# Side-chain substitutions in a minibinder against a bacterial CoA-binding domain-containing protein

Target sequence: MGIERYDQLVQEFLGKKRIAIWGMEDAKFDPGQFVAGKLRKQGIEVIAVNPRFSDDPTQRRASSLTKIEPPVEAVLVYVDRPQTMEAVDDCVAAKIPMVWLHDALSPGAAIPAAIDRLRSAGCTVIPGLCPMFYLRPVDPGHFCLKWILRLAGKEKRTRQITR

Starting binder, 76 residues: DQERIFALLMLLLGRFGRYNPVYDVDDEQYDALLRRTRRRIRDRRLARRFDRRFRRFERRVGRRSAKYFLVIINII

Predicted complex (target, then binder):
């Protein structure tokens, strides 16, 4: 059996040199910082995007994907479900070629409207789960959660809707 | 089932204690994580039981592993 399409897209995403995480917060605690940290340890430049940010290229922050120079190669959409279409609109406006819609334990961005909008714009879409499940070495907690979500059918459903 | 996932994860993280990553999380960040976790619980049964279950877990496995649990549940 060959490598499944989902796994190919994940490896393509993780091979990028510059990405953005859309939905980083300026809060006392931001779980997106841990995802960014692990990506950076792999040598990937990560730019934090949130409409509430001041644009600051020296601190790797921007208010929109459209303000990032040079453009990022891919985006992780890391928002709660209600914020999804705002992030997607920014991705389309910035002509992002590849988008990972984070959606794992809590309801996330991999909703049909988001997937359809991005695909219609010519964007390659990873329609769920989380980079922490695939960034080696996978820590014990994310390893266990990956298998729990697999047994719950989330992985199968995500793979089924991947093109 | 959110309650089963939390219970299973607490059990498994207790067993992997020495292999769990160390996160630099101060007391204020720890409280913020705990508040954020409470807000994101959608299961009413878990919402009523979480504080008791989490404190029991914390006493059993120590604050390091309890921080780790809060971090990963908030990432996902």
């Amino acid at each position: 059996m060959g490598i499944e399409r989902y796994d190919q897209l994940v490896q393509e995403f993780l091979g990028k040199k510059r990405i953005a995480i859309w939905g980083m917060e300026d809060a006392k605690f931001d779980p997106g910082q841990f995802v960014a940290g692990k990506l950076r340890k792999q040598g990937i430049e990560v730019i934090a995007v949130n409409p509430r940010f001041s644009d600051d290229p020296t601190q790797r922050r921007a208010s929109s994907l459209t303000k990032i120079e040079p453009p990022v190669e891919a985006v992780l959409v890391y928002v709660d479900r209600p914020q999804t279409m705002e992030a997607v609109d920014d991705c389309v406006a910035a002509k992002i070629p590849m988008v990972w819609l984070h959606d794992a334990l809590s309801p996330g961005a991999a909703i049909p409207a988001a997937i359809d909008r991005l695909r219609s714009a010519g964007c390659t879409v990873i329609p769920g789960l989380c980079p922490m499940f695939y960034l080696r070495p996978v820590d014990p907690g994310h390893f266990c959660l990956k298998w729990i979500l697999r047994l719950a059918g989330k992985e199968k459903r995500t793979r089924q809707i991947t093109r | 089932d959110q309650e089963r996932i939390f219970a299973l994860l607490m059990l498994l993280l207790g067993r992997f204690g020495r292999y769990n990553p160390v996160y630099d999380v101060d007391d204020e960040q720890y409280d913020a994580l705990l508040r954020r976790t409470r807000r994101r619980i959608r299961d009413r049964r878990l919402a009523r039981r979480f504080d008791r279950r989490f404190r029991r877990f914390e006493r059993r496995v120590g604050r390091r592993s309890a921080k780790y649990f809060l971090v990963i549940i908030n990432i996902i």

The target is a bacterial CoA-binding domain-containing protein, or possibly one domain of it, and the site is largely hydrophobic with polar residues among the nonpolar ones. Binder helix 1 lies against target L105, C144, L145 and I148, while helix 2 meets target K28, F29, P31 and D80. Helix 4 runs past target F34, G141 and H142 and places the binder's last residue beside the target loop containing L105.

Every structure and every change in binding described here comes from a model that predicts complexes and assesses their interfaces, and none is measured. Each mutant is made from the running best and compared with it.

## L9H

The L9H mutant is predicted to bind much more weakly than the starting design. Binder L9, in helix 1, rests against target L145, and with histidine in its place the binder cannot be positioned reliably. A polar imidazole ring is probably a poor partner for this aliphatic surface. The starting design remains the running best.

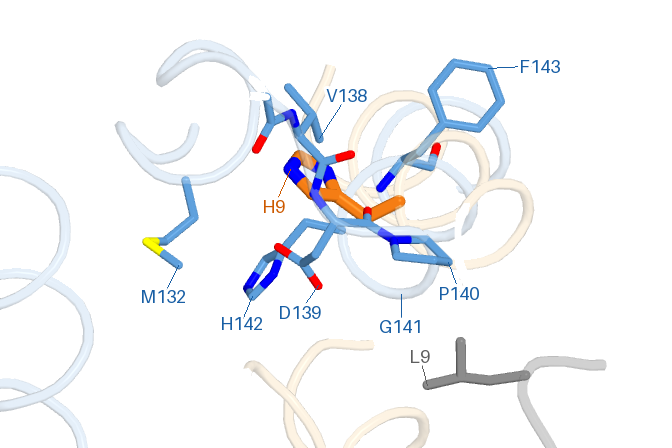
Binder L9H with target residues including D139, P140, G141 and H142, with the old side chain in gray, the new one in orange and the target in blue. Throughout, dashed lines are the polar contacts of just the one model drawn; the description keeps to bonds found in a majority of the models.

## R18L

With R18L, the design is expected to be a stronger binder. Arginine at this binder loop position has no consistent partner, whereas leucine lies against target P140, whose nonpolar ring plausibly suits it better than a charged group. Elsewhere, binder L9 gains target I148, and binder Y23 gains contact with target M132 and a hydrogen bond to D139. Hydrogen bonds to the backbone of target K28 and S106 are lost. R18L is carried forward.

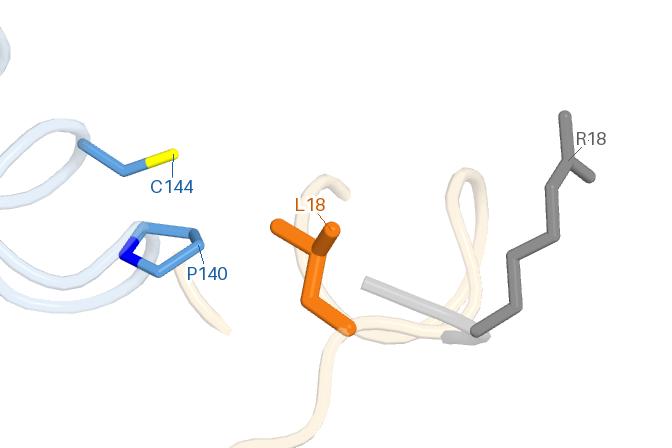
Binder R18L beside target P140 and C144.

## L33M and N74V

Together, L33M and N74V give a mutant that is predicted to bind far more weakly. In the running best, binder L33 in helix 2 touches target F29, and binder N74 in helix 4 touches target P31. The mutant has no dependable modelled position. Methionine is more flexible than leucine, and β-branched valine is a mediocre helix former, so either could contribute. Neither is kept.

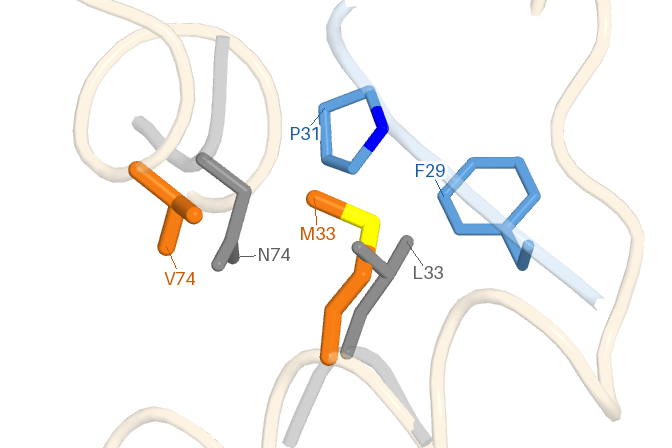
Binder L33M and N74V with target F29 and P31.

## Y23N and I76L

A much weaker binder is expected when Y23N is paired with I76L. Binder Y23 reaches from a loop to target F34 and M132 and hydrogen-bonds to D139. The binder's terminal I76 sits among target A104, L105, C130, F133, H142 and L145. Asparagine lacks tyrosine's ring and reach, and leucine branches differently from isoleucine, but the mutant complex is too uncertain to show which matters. Both are dropped.

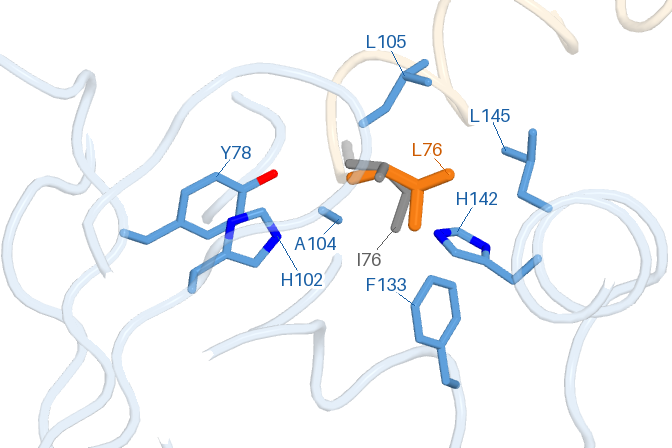
Binder I76L among target residues including A104, L105, F133, H142 and L145.

## Y23V

On its own, Y23V is predicted to make the design bind much more weakly. No reliable arrangement of the two chains emerges. Valine is hydrophobic, but it is short and has no hydroxyl to offer target D139. Nonpolar character alone therefore seems insufficient here, and a large ring may be needed to reach target F34 and M132. Binder Y23 stays.

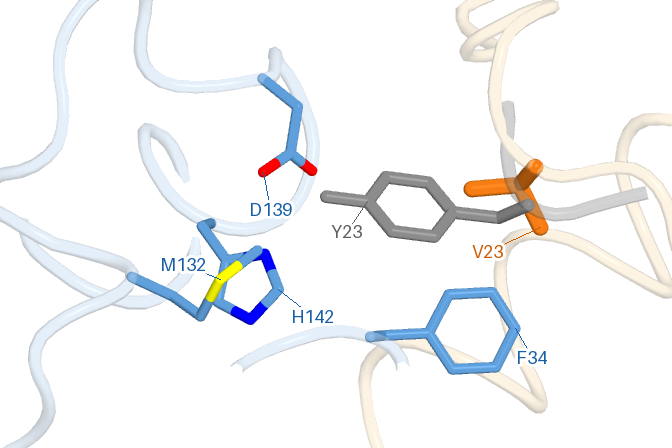
Binder Y23V with target F34, M132, D139 and H142.

## I72Y

The I72Y mutant is expected to be a far weaker binder. Binder I72, in helix 4, lies against target G141 and H142. Tyrosine keeps those contacts, reaches target L145 and hydrogen-bonds to D139. However, binder Y68, one helical turn away, loses its packing against target G141 and its hydrogen bonds to D139 and the G141 backbone. The larger ring appears to displace its neighbor, so a residue can gain contacts while the interface suffers. The running best is unchanged.

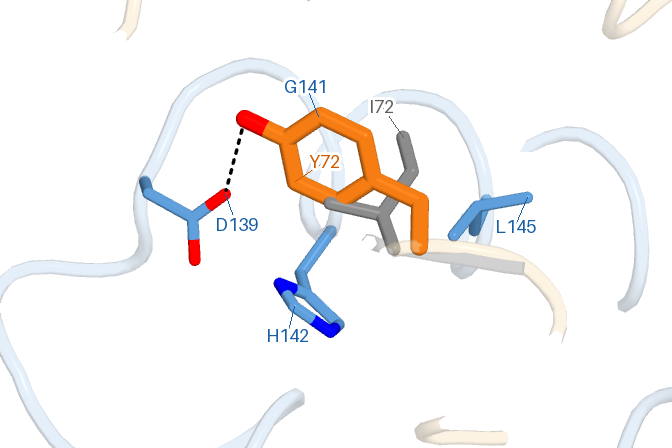
Binder I72Y with target D139, G141, H142 and L145.

## L18I and Y23H

Carrying both L18I and Y23H, the binder is predicted to bind much more weakly. The substitutions alter the loop residues that meet target P140 and target F34, M132 and D139, respectively, and the new contacts cannot be modelled with confidence. Histidine is aromatic, but smaller and more polar than tyrosine. The outcome fits the sensitivity seen with Y23V, although L18I may share the blame. Neither is retained.

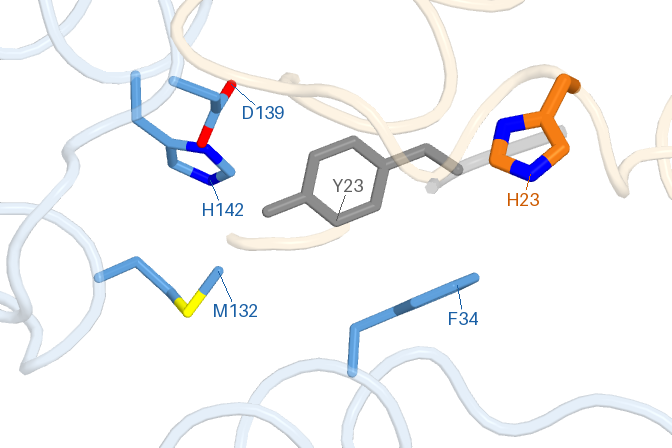
Binder Y23H with target F34, M132, D139 and H142.

## L12F and G14A

L12F with G14A leaves predicted binding about the same. Both lie in binder helix 1. Phenylalanine touches target C144 as leucine does, and neither glycine nor alanine at position 14 holds a contact with the target. Binder L9 loses target I148. The extra bulk apparently finds nothing further to cover, and the pair is not adopted.

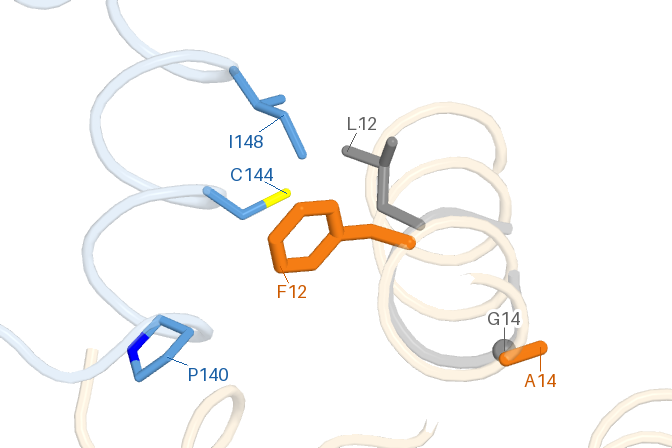
Binder L12F and G14A with target P140, C144 and I148.

## L9P and I75K

Combining L9P and I75K is expected to give a much weaker binder. In the running best, binder L9 touches target I148. Binder I75 nestles against target P31, F34 and H142, and its backbone hydrogen-bonds to Y78. The mutant's placement is uncertain, but both substitutions carry risks: proline can break helix 1, and lysine brings a charge into a largely nonpolar pocket. Their effects cannot be separated, and both are discarded.

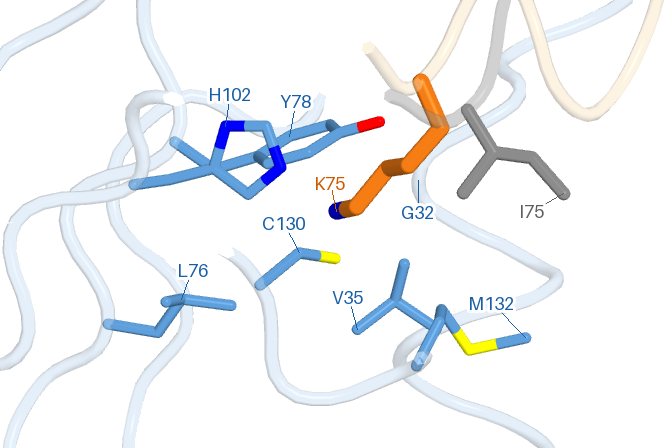
Binder I75K with target residues including V35, Y78, H102 and M132.

## I76A

The I76A mutant is predicted to bind much more tightly. Isoleucine's broad packing against target A104, L105, C130, F133, H142 and L145 gives way to a hydrogen bond between the backbones of binder A76 and target L105. Binder I72 gains target L145, while binder Q29 and N74 lose target F29 and P31, respectively.

The contacts alone do not account for so large a gain. One interpretation is that isoleucine crowds this recess and alanine lets the end of the chain settle. The running best now carries R18L and I76A.

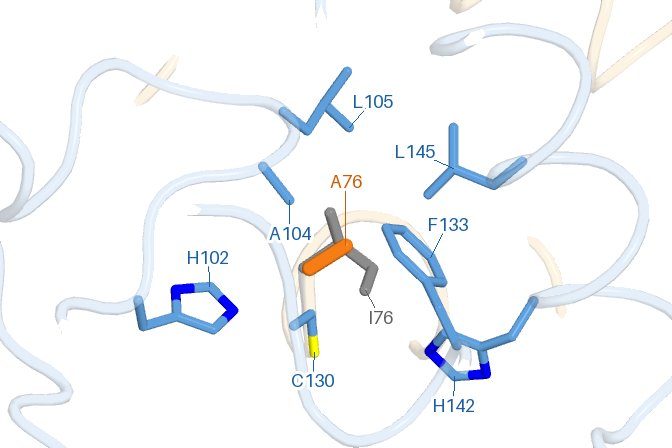
Binder I76A among target H102, A104, L105, C130, F133, H142 and L145.

## R42M

After R42M, the design is predicted to bind about as tightly as before. Binder R42, in a loop, touches target P107, while methionine finds no lasting partner. Binder A32 replaces L33 against target F29, and binder Y23 loses target M132. The arginine's contact seems to contribute little, and the substitution is not taken forward.

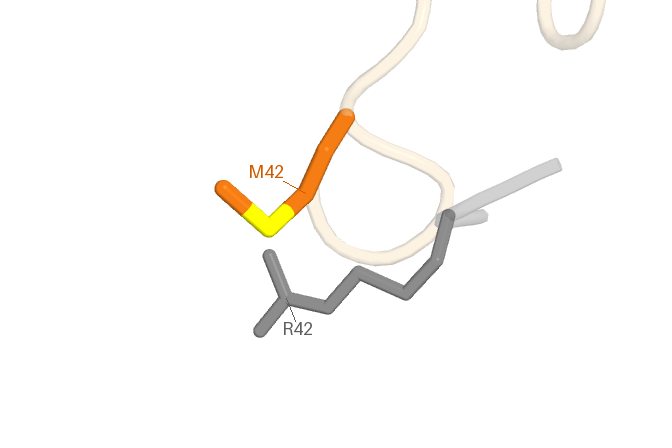
Binder R42M, with no target residue near enough to be drawn.

## N74M

N74M is expected to make a weaker binder. Binder N74 only grazes target F29, P31 and Y78. Methionine packs against F29 and P31, and binder R36 gains a salt bridge to target E25 and a hydrogen bond to the F29 backbone. These added contacts leave the decline unexplained. The running best keeps asparagine.

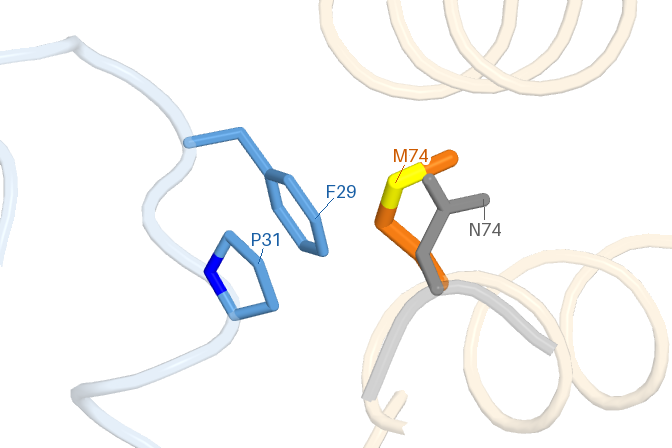
Binder N74M beside target F29 and P31.

## V22E and I75T

The mutant bearing V22E and I75T is predicted to bind more tightly. Binder V22, in a loop, scarcely reaches target F34, whereas glutamate forms a salt bridge with target K41. Binder T75 is β-branched like isoleucine, and it preserves the packing against target P31 and F34 and the hydrogen bonds from its backbone to target Y78 and H102. It also hydrogen-bonds to target H142, which isoleucine merely touches.

Binder V25, Y68 and N74 gain packing against target F34, D139 and P31, respectively, while binder Y23 loses target M132 and D139. Either new polar interaction could help, and this mutant cannot distinguish them. Both substitutions enter the running best.

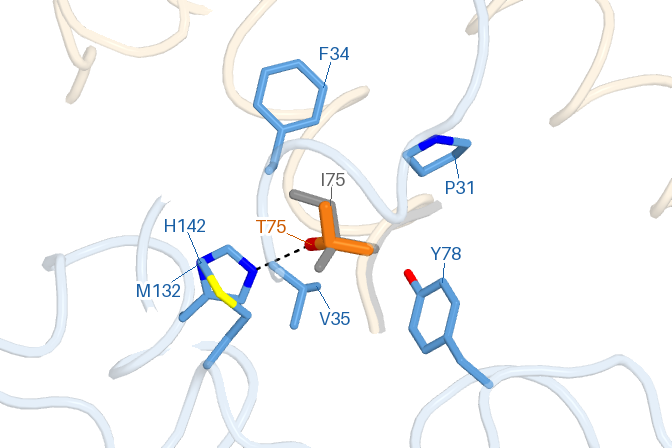
Binder I75T among target P31, F34, V35, Y78, M132 and H142.

## R40K

Little change in binding is expected from R40K. Arginine and lysine both form a salt bridge from binder helix 2 to target D80, which suggests that either positive group serves. The running best retains R40.

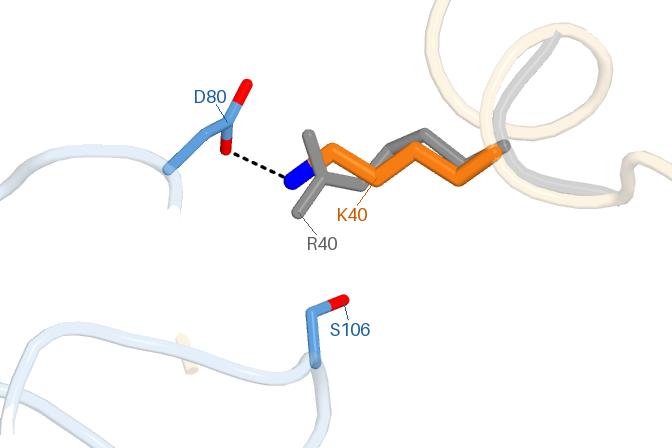
Binder R40K with target D80 and S106.

## T75I

With T75I, which restores isoleucine while leaving binder E22 in place, the design is predicted to bind more weakly. The hydrogen bond to target H142 reverts to simple packing, position 75 loses target P31, and binder A76 loses a contact with target F133. Binder Y23 regains target D139 and touches H142, apparently without making up the difference.

This single substitution isolates a predicted benefit of threonine, plausibly from its hydroxyl and smaller size. The contribution of E22 remains unresolved. T75 is kept.

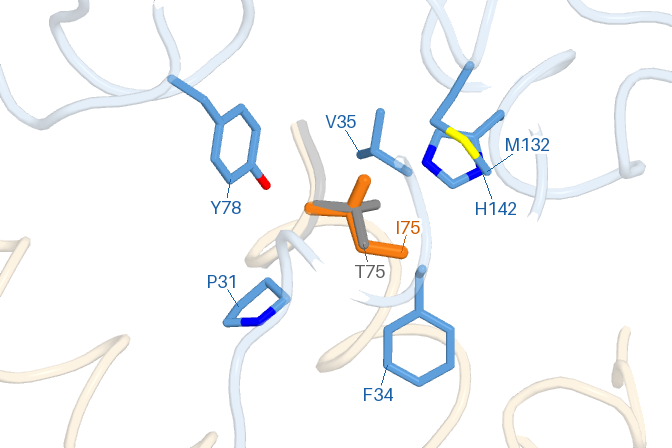
Binder T75I among target P31, F34, V35, Y78, M132 and H142.

## R36L

The R36L mutant is expected to be a comparable binder. Both side chains rest against target P31 from binder helix 2, and the backbone of binder N74 gains a hydrogen bond to target Y78. Arginine probably uses its aliphatic stem here, a role leucine can also fill. The running best stays as it is.

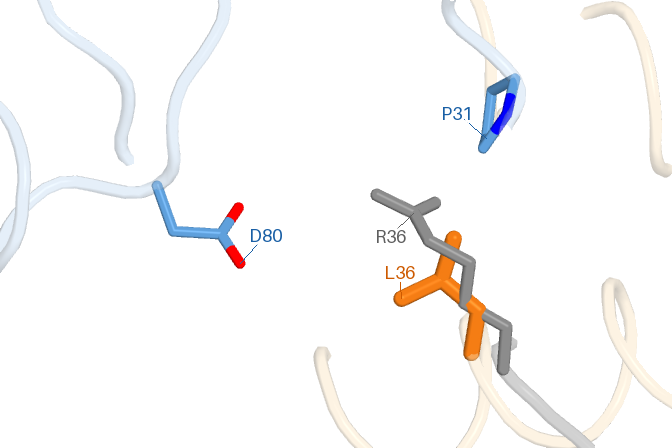
Binder R36L with target P31 and D80.

## The design with R18L, V22E, I75T and I76A

The best design overall has this sequence: DQERIFALLMLLLGRFGLYNPEYDVDDEQYDALLRRTRRRIRDRRLARRFDRRFRRFERRVGRRSAKYFLVIINTA

It is predicted to bind much more tightly than the starting design, and its interface is modelled with confidence.

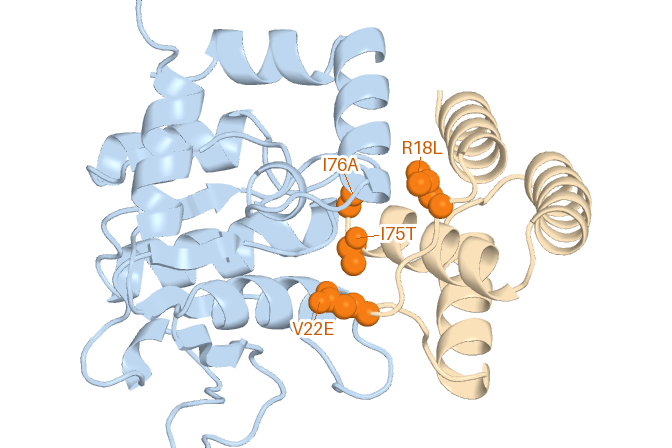
The whole final complex, with the target in pale blue, the binder in pale orange and the side chains changed by R18L, V22E, I75T and I76A as orange spheres.

## What the target wants from a binder

The predictions favor a close, uncrowded fit along binder helix 4 and the chain end. Position 76 does best with a small alanine, whose backbone pairs with target L105. Position 75 prefers threonine, which packs against target P31 and F34 while hydrogen-bonding to H142. An aliphatic isoleucine at 72 leaves binder Y68 free to engage target D139 and G141, and asparagine is preferred to methionine at 74.

Around this core, the predictions favor binder tyrosine at 23 against target F34, leucine at 18 against target P140, and leucine at 9 facing target L145 and I148. Binder E22 and R40 complement the charges of target K41 and D80, although the value of each salt bridge is not established. Binder positions 12, 14, 36, 40 and 42 tolerate the substitutions tried.

The clearest things to avoid are histidine at binder position 9, a short side chain such as valine at 23, and a bulky tyrosine at 72. Proline in helix 1 and lysine at 75 are chemically suspect, but appear only together. Added contact is no goal in itself: tyrosine at 72 and methionine at 74 touch more of the target yet are predicted to bind more weakly, while alanine at 76 touches less and is predicted to bind much more tightly.